# Binder design against an Aminobacter STAS domain protein

The target is a STAS domain-containing protein from Aminobacter, possibly a single domain of it: MDIKTDNYSVWAEGTDLYFSGVMRLENKAASEITSLVRDVLNSGPPVLTVHLSDLQFLNSQGRNILAKLVIEARNHPQVRMVIRGNSNIAWQQRTLPNLKRIYPSLMLLMD

The starting design is an 82-residue minibinder: MYITADLFRIADDLGISKKTQKKIRKRLREAGLDKDGEEGKTGNPEDDQILQVFNRVSAISDLISPEDSAALFNRLLAAVEN

The site lies on target helices, where nonpolar A67, I71, L99 and I102 sit among polar N64, T95 and N98 and basic R63, K68, R74, R94 and R101. The binder meets it with helix 3, helix 4 and the loop between them.

Every structure and outcome here is a computed prediction, with no binding measurement behind it. Each design is made from the best one so far, called the parent, and compared with it.

## Design 1: P66L

Binder P66, in helix 4, rests against target R94. What does leucine do in its place?

Result: The design ranks higher and becomes the parent. L66 keeps the R94 contact and also reaches target Q93, so the longer nonpolar side chain probably helps by covering more surface. Elsewhere, binder D47 gains a salt bridge with target R74, which may contribute.

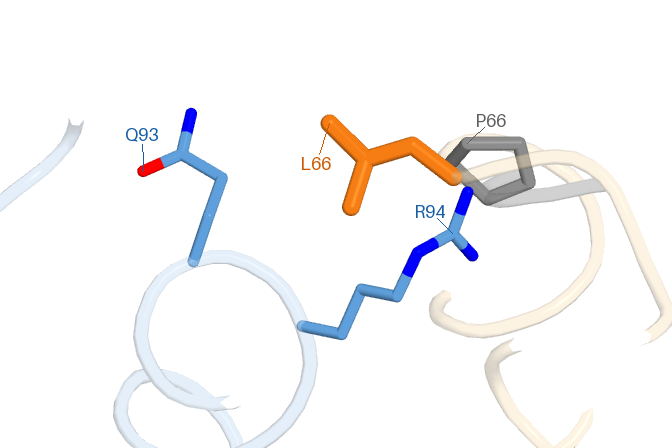
P66L beside target Q93 and R94, with the old side chain gray, the new one orange and target residues blue. In every panel, a dashed line is a polar contact in that particular model; only those that persist from model to model count as bonds in the text.

## Design 2: S58A

Binder S58, in helix 3, makes both backbone and side-chain hydrogen bonds with target R63. How does alanine compare?

Result: Binding is predicted to be weaker, so S58 stays. Only the backbone bond survives, suggesting that the serine hydroxyl matters. New contacts from binder A31 and L33 around target S60 and Q61 do not make up the difference.

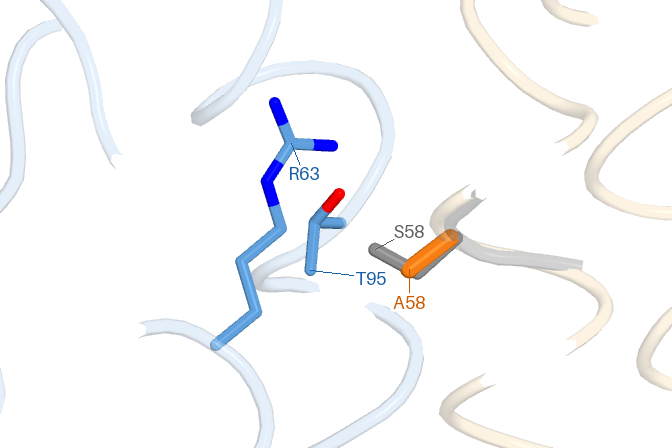
S58A with target R63 and T95.

## Design 3: F54L and S61A

In binder helix 3, F54 nestles among target R63, A67, T95, N98, L99 and I102, while S61 touches target R94 and shares a backbone hydrogen bond with it. What follows when they become leucine and alanine?

Result: The design ranks far lower and is dropped. L54 gains target I71 but loses R63 and T95, whereas A61 keeps the serine's contacts. Binder L77 also moves from target R101 to I102. The missing aromatic ring is a plausible cause, though neither change is tested alone.

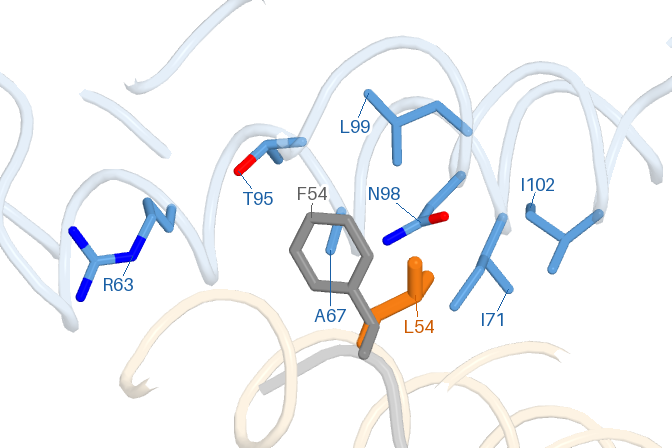
F54L with target R63, A67, I71, T95, N98, L99 and I102.

## Design 4: D62W and F73K

Binder D62, in helix 3, only grazes target R94, and F73, in helix 4, lies against target N98, R101 and I102. How do tryptophan at 62 and lysine at 73 fare?

Result: Predicted binding is much weaker, and the parent stands. The binder cannot be placed reliably, so its new contacts are unknown. Lysine would put a positive charge beside R101 and remove nonpolar cover from I102, but the bulky tryptophan could also be responsible.

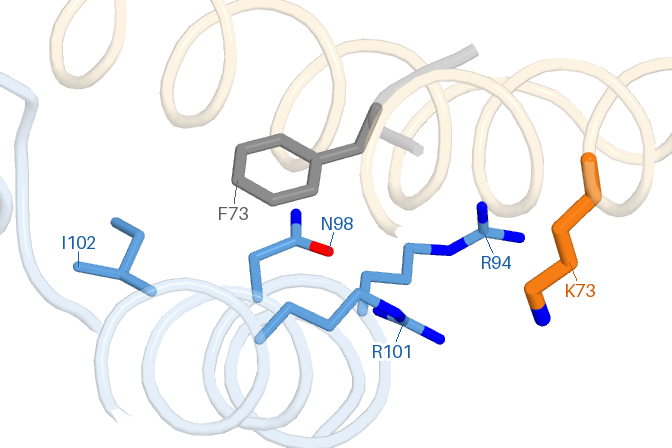
F73K, laid onto the parent's pose, with target R94, N98, R101 and I102.

## Design 5: S65P

Binder S65 sits in the loop before helix 4 and just brushes target R94. What is the effect of proline?

Result: This design ranks lower and is set aside. P65 still makes little contact with R94. Binder A31 and L33 gain target contacts, while binder N74 stops packing against target R101. The local contacts offer no explanation, although proline's rigid backbone may suit the loop poorly.

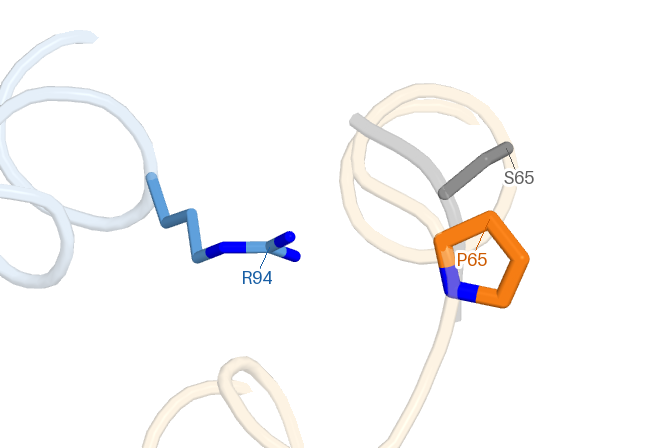
S65P with target R94.

## Design 6: N74D

Binder N74, in helix 4, leans on target R101 and hydrogen-bonds to it. What happens when its amide becomes a carboxylate?

Result: The ranking is essentially unchanged, and the parent keeps N74. D74 stays against R101 and forms a salt bridge. One polar interaction apparently substitutes for another, perhaps because water competes for the charged groups.

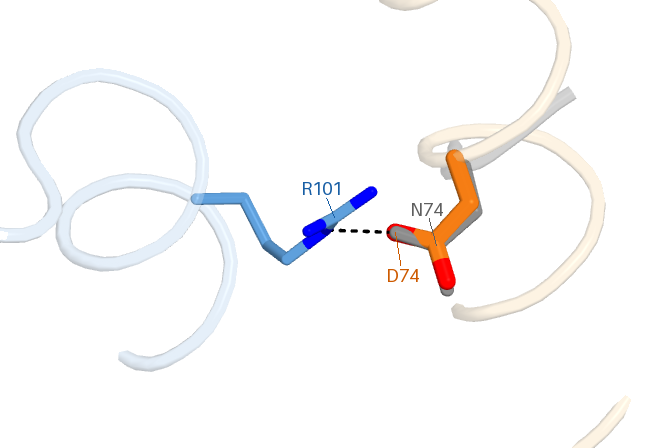
N74D with target R101.

## Design 7: S61Y and F73H

Binder S61 contacts target R94, and binder F73 covers target N98, R101 and I102. Where does a design with tyrosine and histidine at these positions rank?

Result: It ranks far lower, and neither change is kept. Y61 retains the R94 interactions and adds target W91 and T95, but H73 touches only N98. Binder F54 loses T95, and binder N74 no longer packs against R101. The smaller, more polar histidine may cover I102 poorly, or tyrosine may crowd F54; the pair cannot distinguish these explanations.

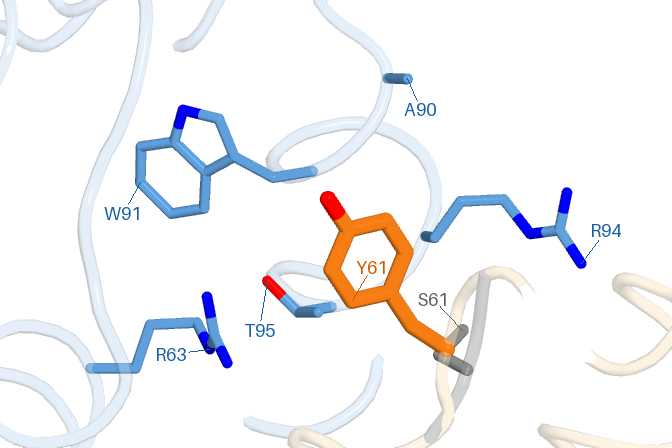
S61Y with target R63, A90, W91, R94 and T95.

## Design 8: N74W

The amide of binder N74 hydrogen-bonds to target R101. How does a large aromatic side chain behave here?

Result: The design is predicted to bind more weakly and is not kept. W74 lies against R101 without the hydrogen bond, and binder S58 loses its backbone bond to target R63. Together with N74D, this suggests that R101 prefers a small partner that can accept a hydrogen bond.

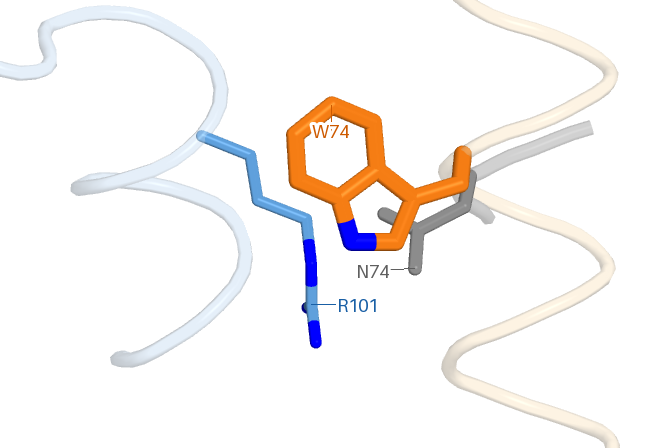
N74W with target R101.

## Design 9: L51I

Binder L51, in helix 3, touches target A67, K68 and I71. What does its isomer isoleucine do?

Result: The design ranks about level with the parent, which retains L51. I51 keeps K68 and I71 but loses A67, and binder D47 gains a hydrogen bond to target N75. Either aliphatic shape seems adequate.

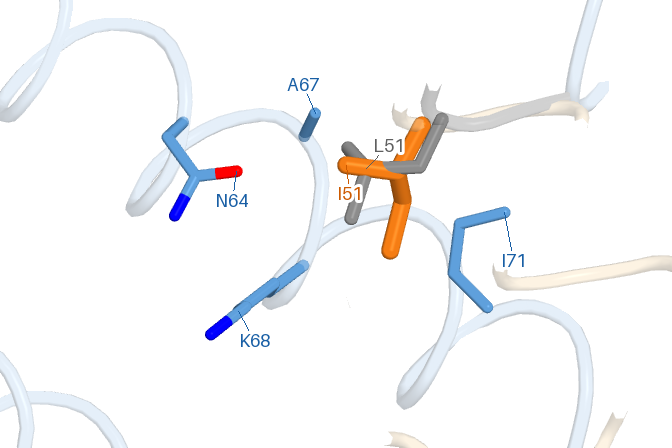
L51I with target N64, A67, K68 and I71.

## Design 10: E38Q and E81K

Binder E38, in a loop, and E81, in helix 4, have no lasting contact with the target. What comes of making them glutamine and lysine?

Result: This design is predicted to bind more tightly and becomes the parent, carrying both changes along with P66L. Neither new residue steadily touches the target, and binder N74 loses its packing against target R101, so contacts do not explain the gain. Removing two negative charges and adding a positive one may alter electrostatics within the binder, but neither change can be credited alone.

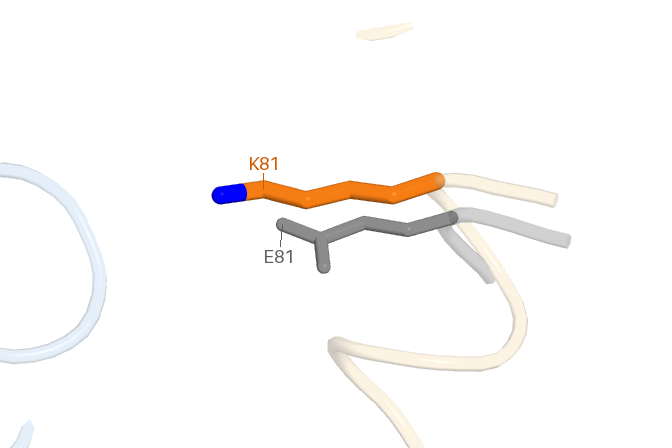
E81K, with no target residue near enough to draw.

## Design 11: I3V and A5P

Binder I3 and A5 lie in helix 1, without steady target contacts. Do valine and proline alter the ranking?

Result: Predicted binding is about the same, and the parent is retained. V3 and P5 also stay off the interface. Proline often disrupts helices, but may be tolerated this close to the start of one.

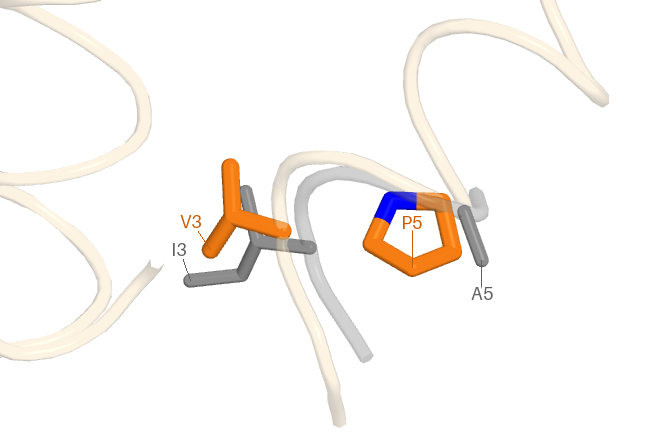
I3V and A5P, with no target residue near enough to draw.

## Design 12: F54L and I64Y

Binder F54 spans the target patch around A67 and L99, and binder I64, in the loop, makes a backbone hydrogen bond to target R94. How does leucine at 54 fare with tyrosine at 64?

Result: The pair ranks far lower and is discarded. Y64 keeps the backbone bond, but L54 loses target R63 and T95. Binder S58 also loses its backbone bond to R63, and binder L77 leaves target R101. Poorer filling at 54 may loosen neighboring contacts, though Y64 could share the blame.

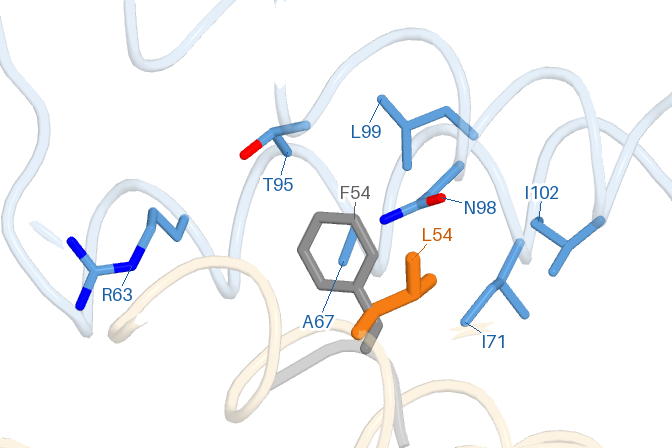
F54L among target R63, A67, I71, T95, N98, L99 and I102.

## Design 13: F54L and S61A

Binder F54 still reaches across target R63, A67, T95, N98, L99 and I102, and binder S61 still meets target R94. How do leucine and alanine perform in a parent carrying E38Q and E81K?

Result: Predicted binding is again much weaker, so the parent stays. The contacts shift as in design 3, and binder S58 additionally loses its backbone bond to R63. The charge changes do not appear to rescue this pair.

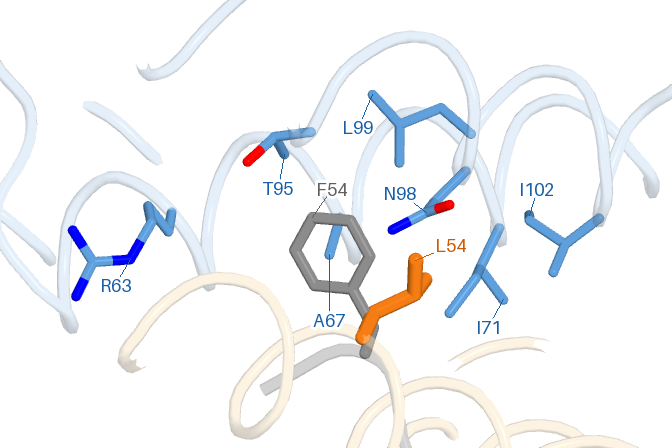
F54L beside target R63, A67, I71, T95, N98, L99 and I102.

## Design 14: F54I and S58Q

Binder F54 and S58, a helical turn apart, both meet target R63, one by packing and the other by hydrogen bonds. What happens with isoleucine and glutamine?

Result: The design ranks far lower and is dropped. I54 touches only target A67, L99 and I102, while Q58 lies against target R63 and T95 without the serine's hydrogen bonds. Reduced packing and lost polar bonds may both contribute.

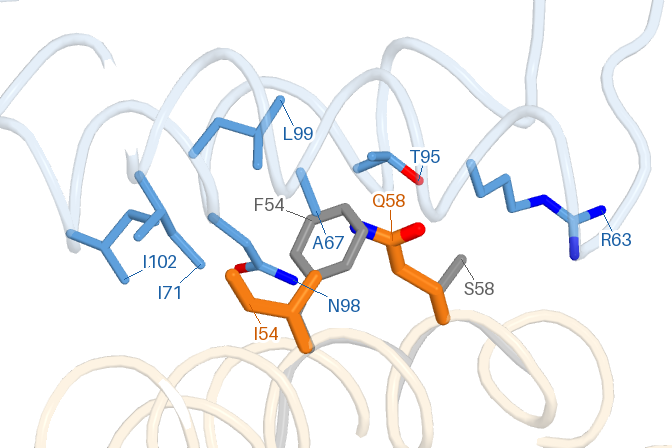
F54I and S58Q with target R63, A67, I71, T95, N98, L99 and I102.

## Design 15: F54L and N55Y

Binder F54 covers the target's A67, L99 and I102 patch, and its helix 3 neighbor N55 hydrogen-bonds to target N64. What do leucine and tyrosine bring?

Result: The design is predicted to bind more weakly and is not carried forward. L54 keeps only A67 and L99, and Y55 trades the hydrogen bond for packing against N64. The drop is smaller than with the other F54L pairs, but without F54L alone it is unclear whether tyrosine compensates.

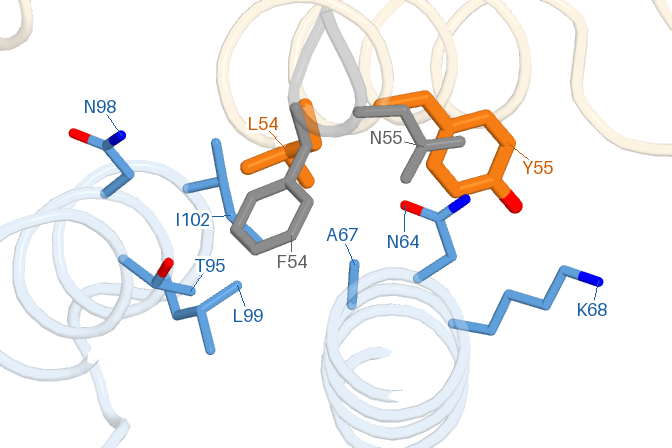
F54L and N55Y with target N64, A67, K68, T95, N98, L99 and I102.

## Design 16: D47W and V57Q

In binder helix 3, D47 touches target I71 and forms a salt bridge with target R74, while V57 skims target N98. How do tryptophan at 47 and glutamine at 57 compare?

Result: The pair ranks far lower, leaving the parent in place. W47 contacts target I71, R74 and I102, and Q57 hydrogen-bonds to N98, but the salt bridge is gone and the binder shifts on the target. The added contacts probably cannot repay that disturbance, which either change might cause.

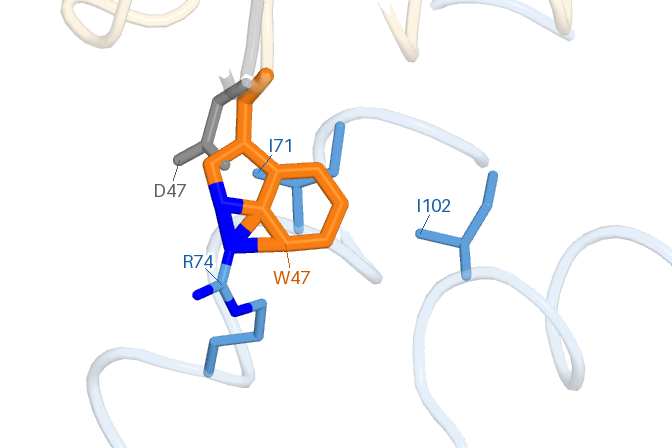
D47W with target I71, R74 and I102.

## Design 17: I64L

Binder I64 engages target R94 through a backbone hydrogen bond. What does leucine do at this loop position?

Result: The design ranks lower, so I64 stays. The backbone bond persists, binder A31 gains target Q61, and binder L33 gains target S60 and N64. These contacts do not account for the drop; isoleucine's branching may help shape the loop.

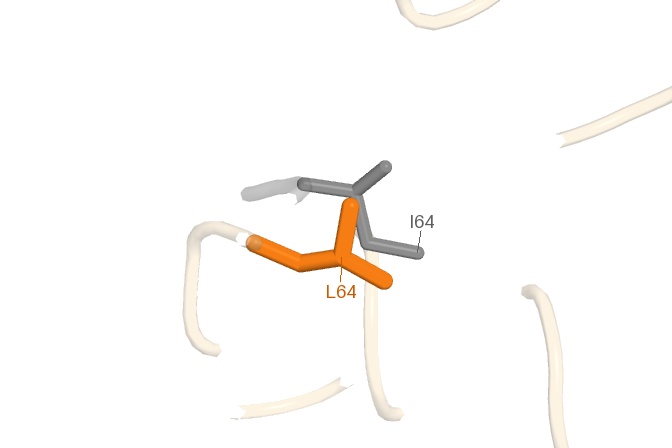
I64L, with no target residue near enough to draw.

## Design 18: D13E and D62S

Binder D13, in helix 1, has no steady target contact, and binder D62 hardly reaches target R94. What is the effect of glutamate at 13 and serine at 62?

Result: Weaker binding is predicted, and neither change is kept. E13 stays off the interface, S62 remains at its edge, and binder A31 and L33 gain the same contacts as in design 17. The contacts reveal no clear cause.

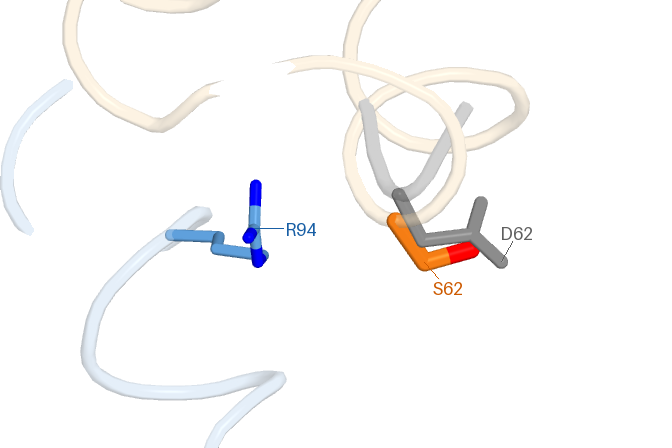
D62S with target R94.

## What this target wants from a binder

The best overall is design 10, which carries P66L, E38Q and E81K, ranks higher than the start and has a confidently predicted interface: MYITADLFRIADDLGISKKTQKKIRKRLREAGLDKDGQEGKTGNPEDDQILQVFNRVSAISDLISLEDSAALFNRLLAAVKN

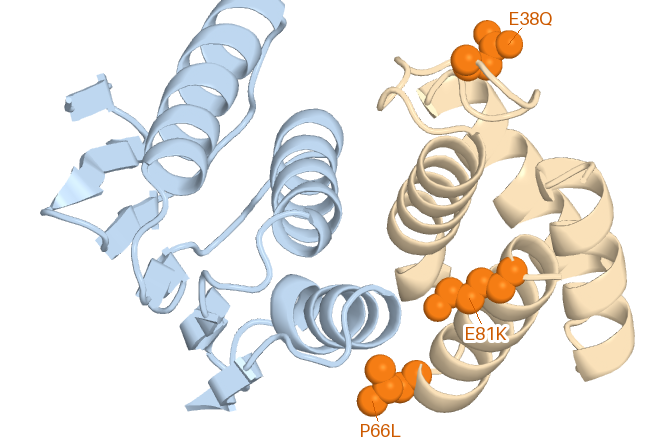
The final complex, with the target pale blue, the binder pale orange and side chains that differ from the start as orange spheres.

The predictions favor phenylalanine at binder positions 54 and 73, covering the target surface around A67, L99 and I102. Every design replacing either ranks lower, although each includes a second change. Aliphatic binder residues I50, L51 and L77 surround them, with isoleucine tolerated at 51, and leucine is preferred to proline at 66 beside target R94.

Around this center, the predictions favor compact polar side chains: binder D47 for target R74, binder N55 for target N64, binder S58 for target R63, and asparagine or aspartate at binder position 74 for target R101. Single changes support this only at 58 and 74. Binder S61 and I64 hold target R94 through backbone bonds, and Q38 with K81 is favored for reasons the contacts do not show.

The predictions argue against shrinking the binder's interface phenylalanines, swapping its polar contacts for bulky aromatics, or altering its loop with I64L or S65P. Touching more of the target does not by itself make a design rank higher.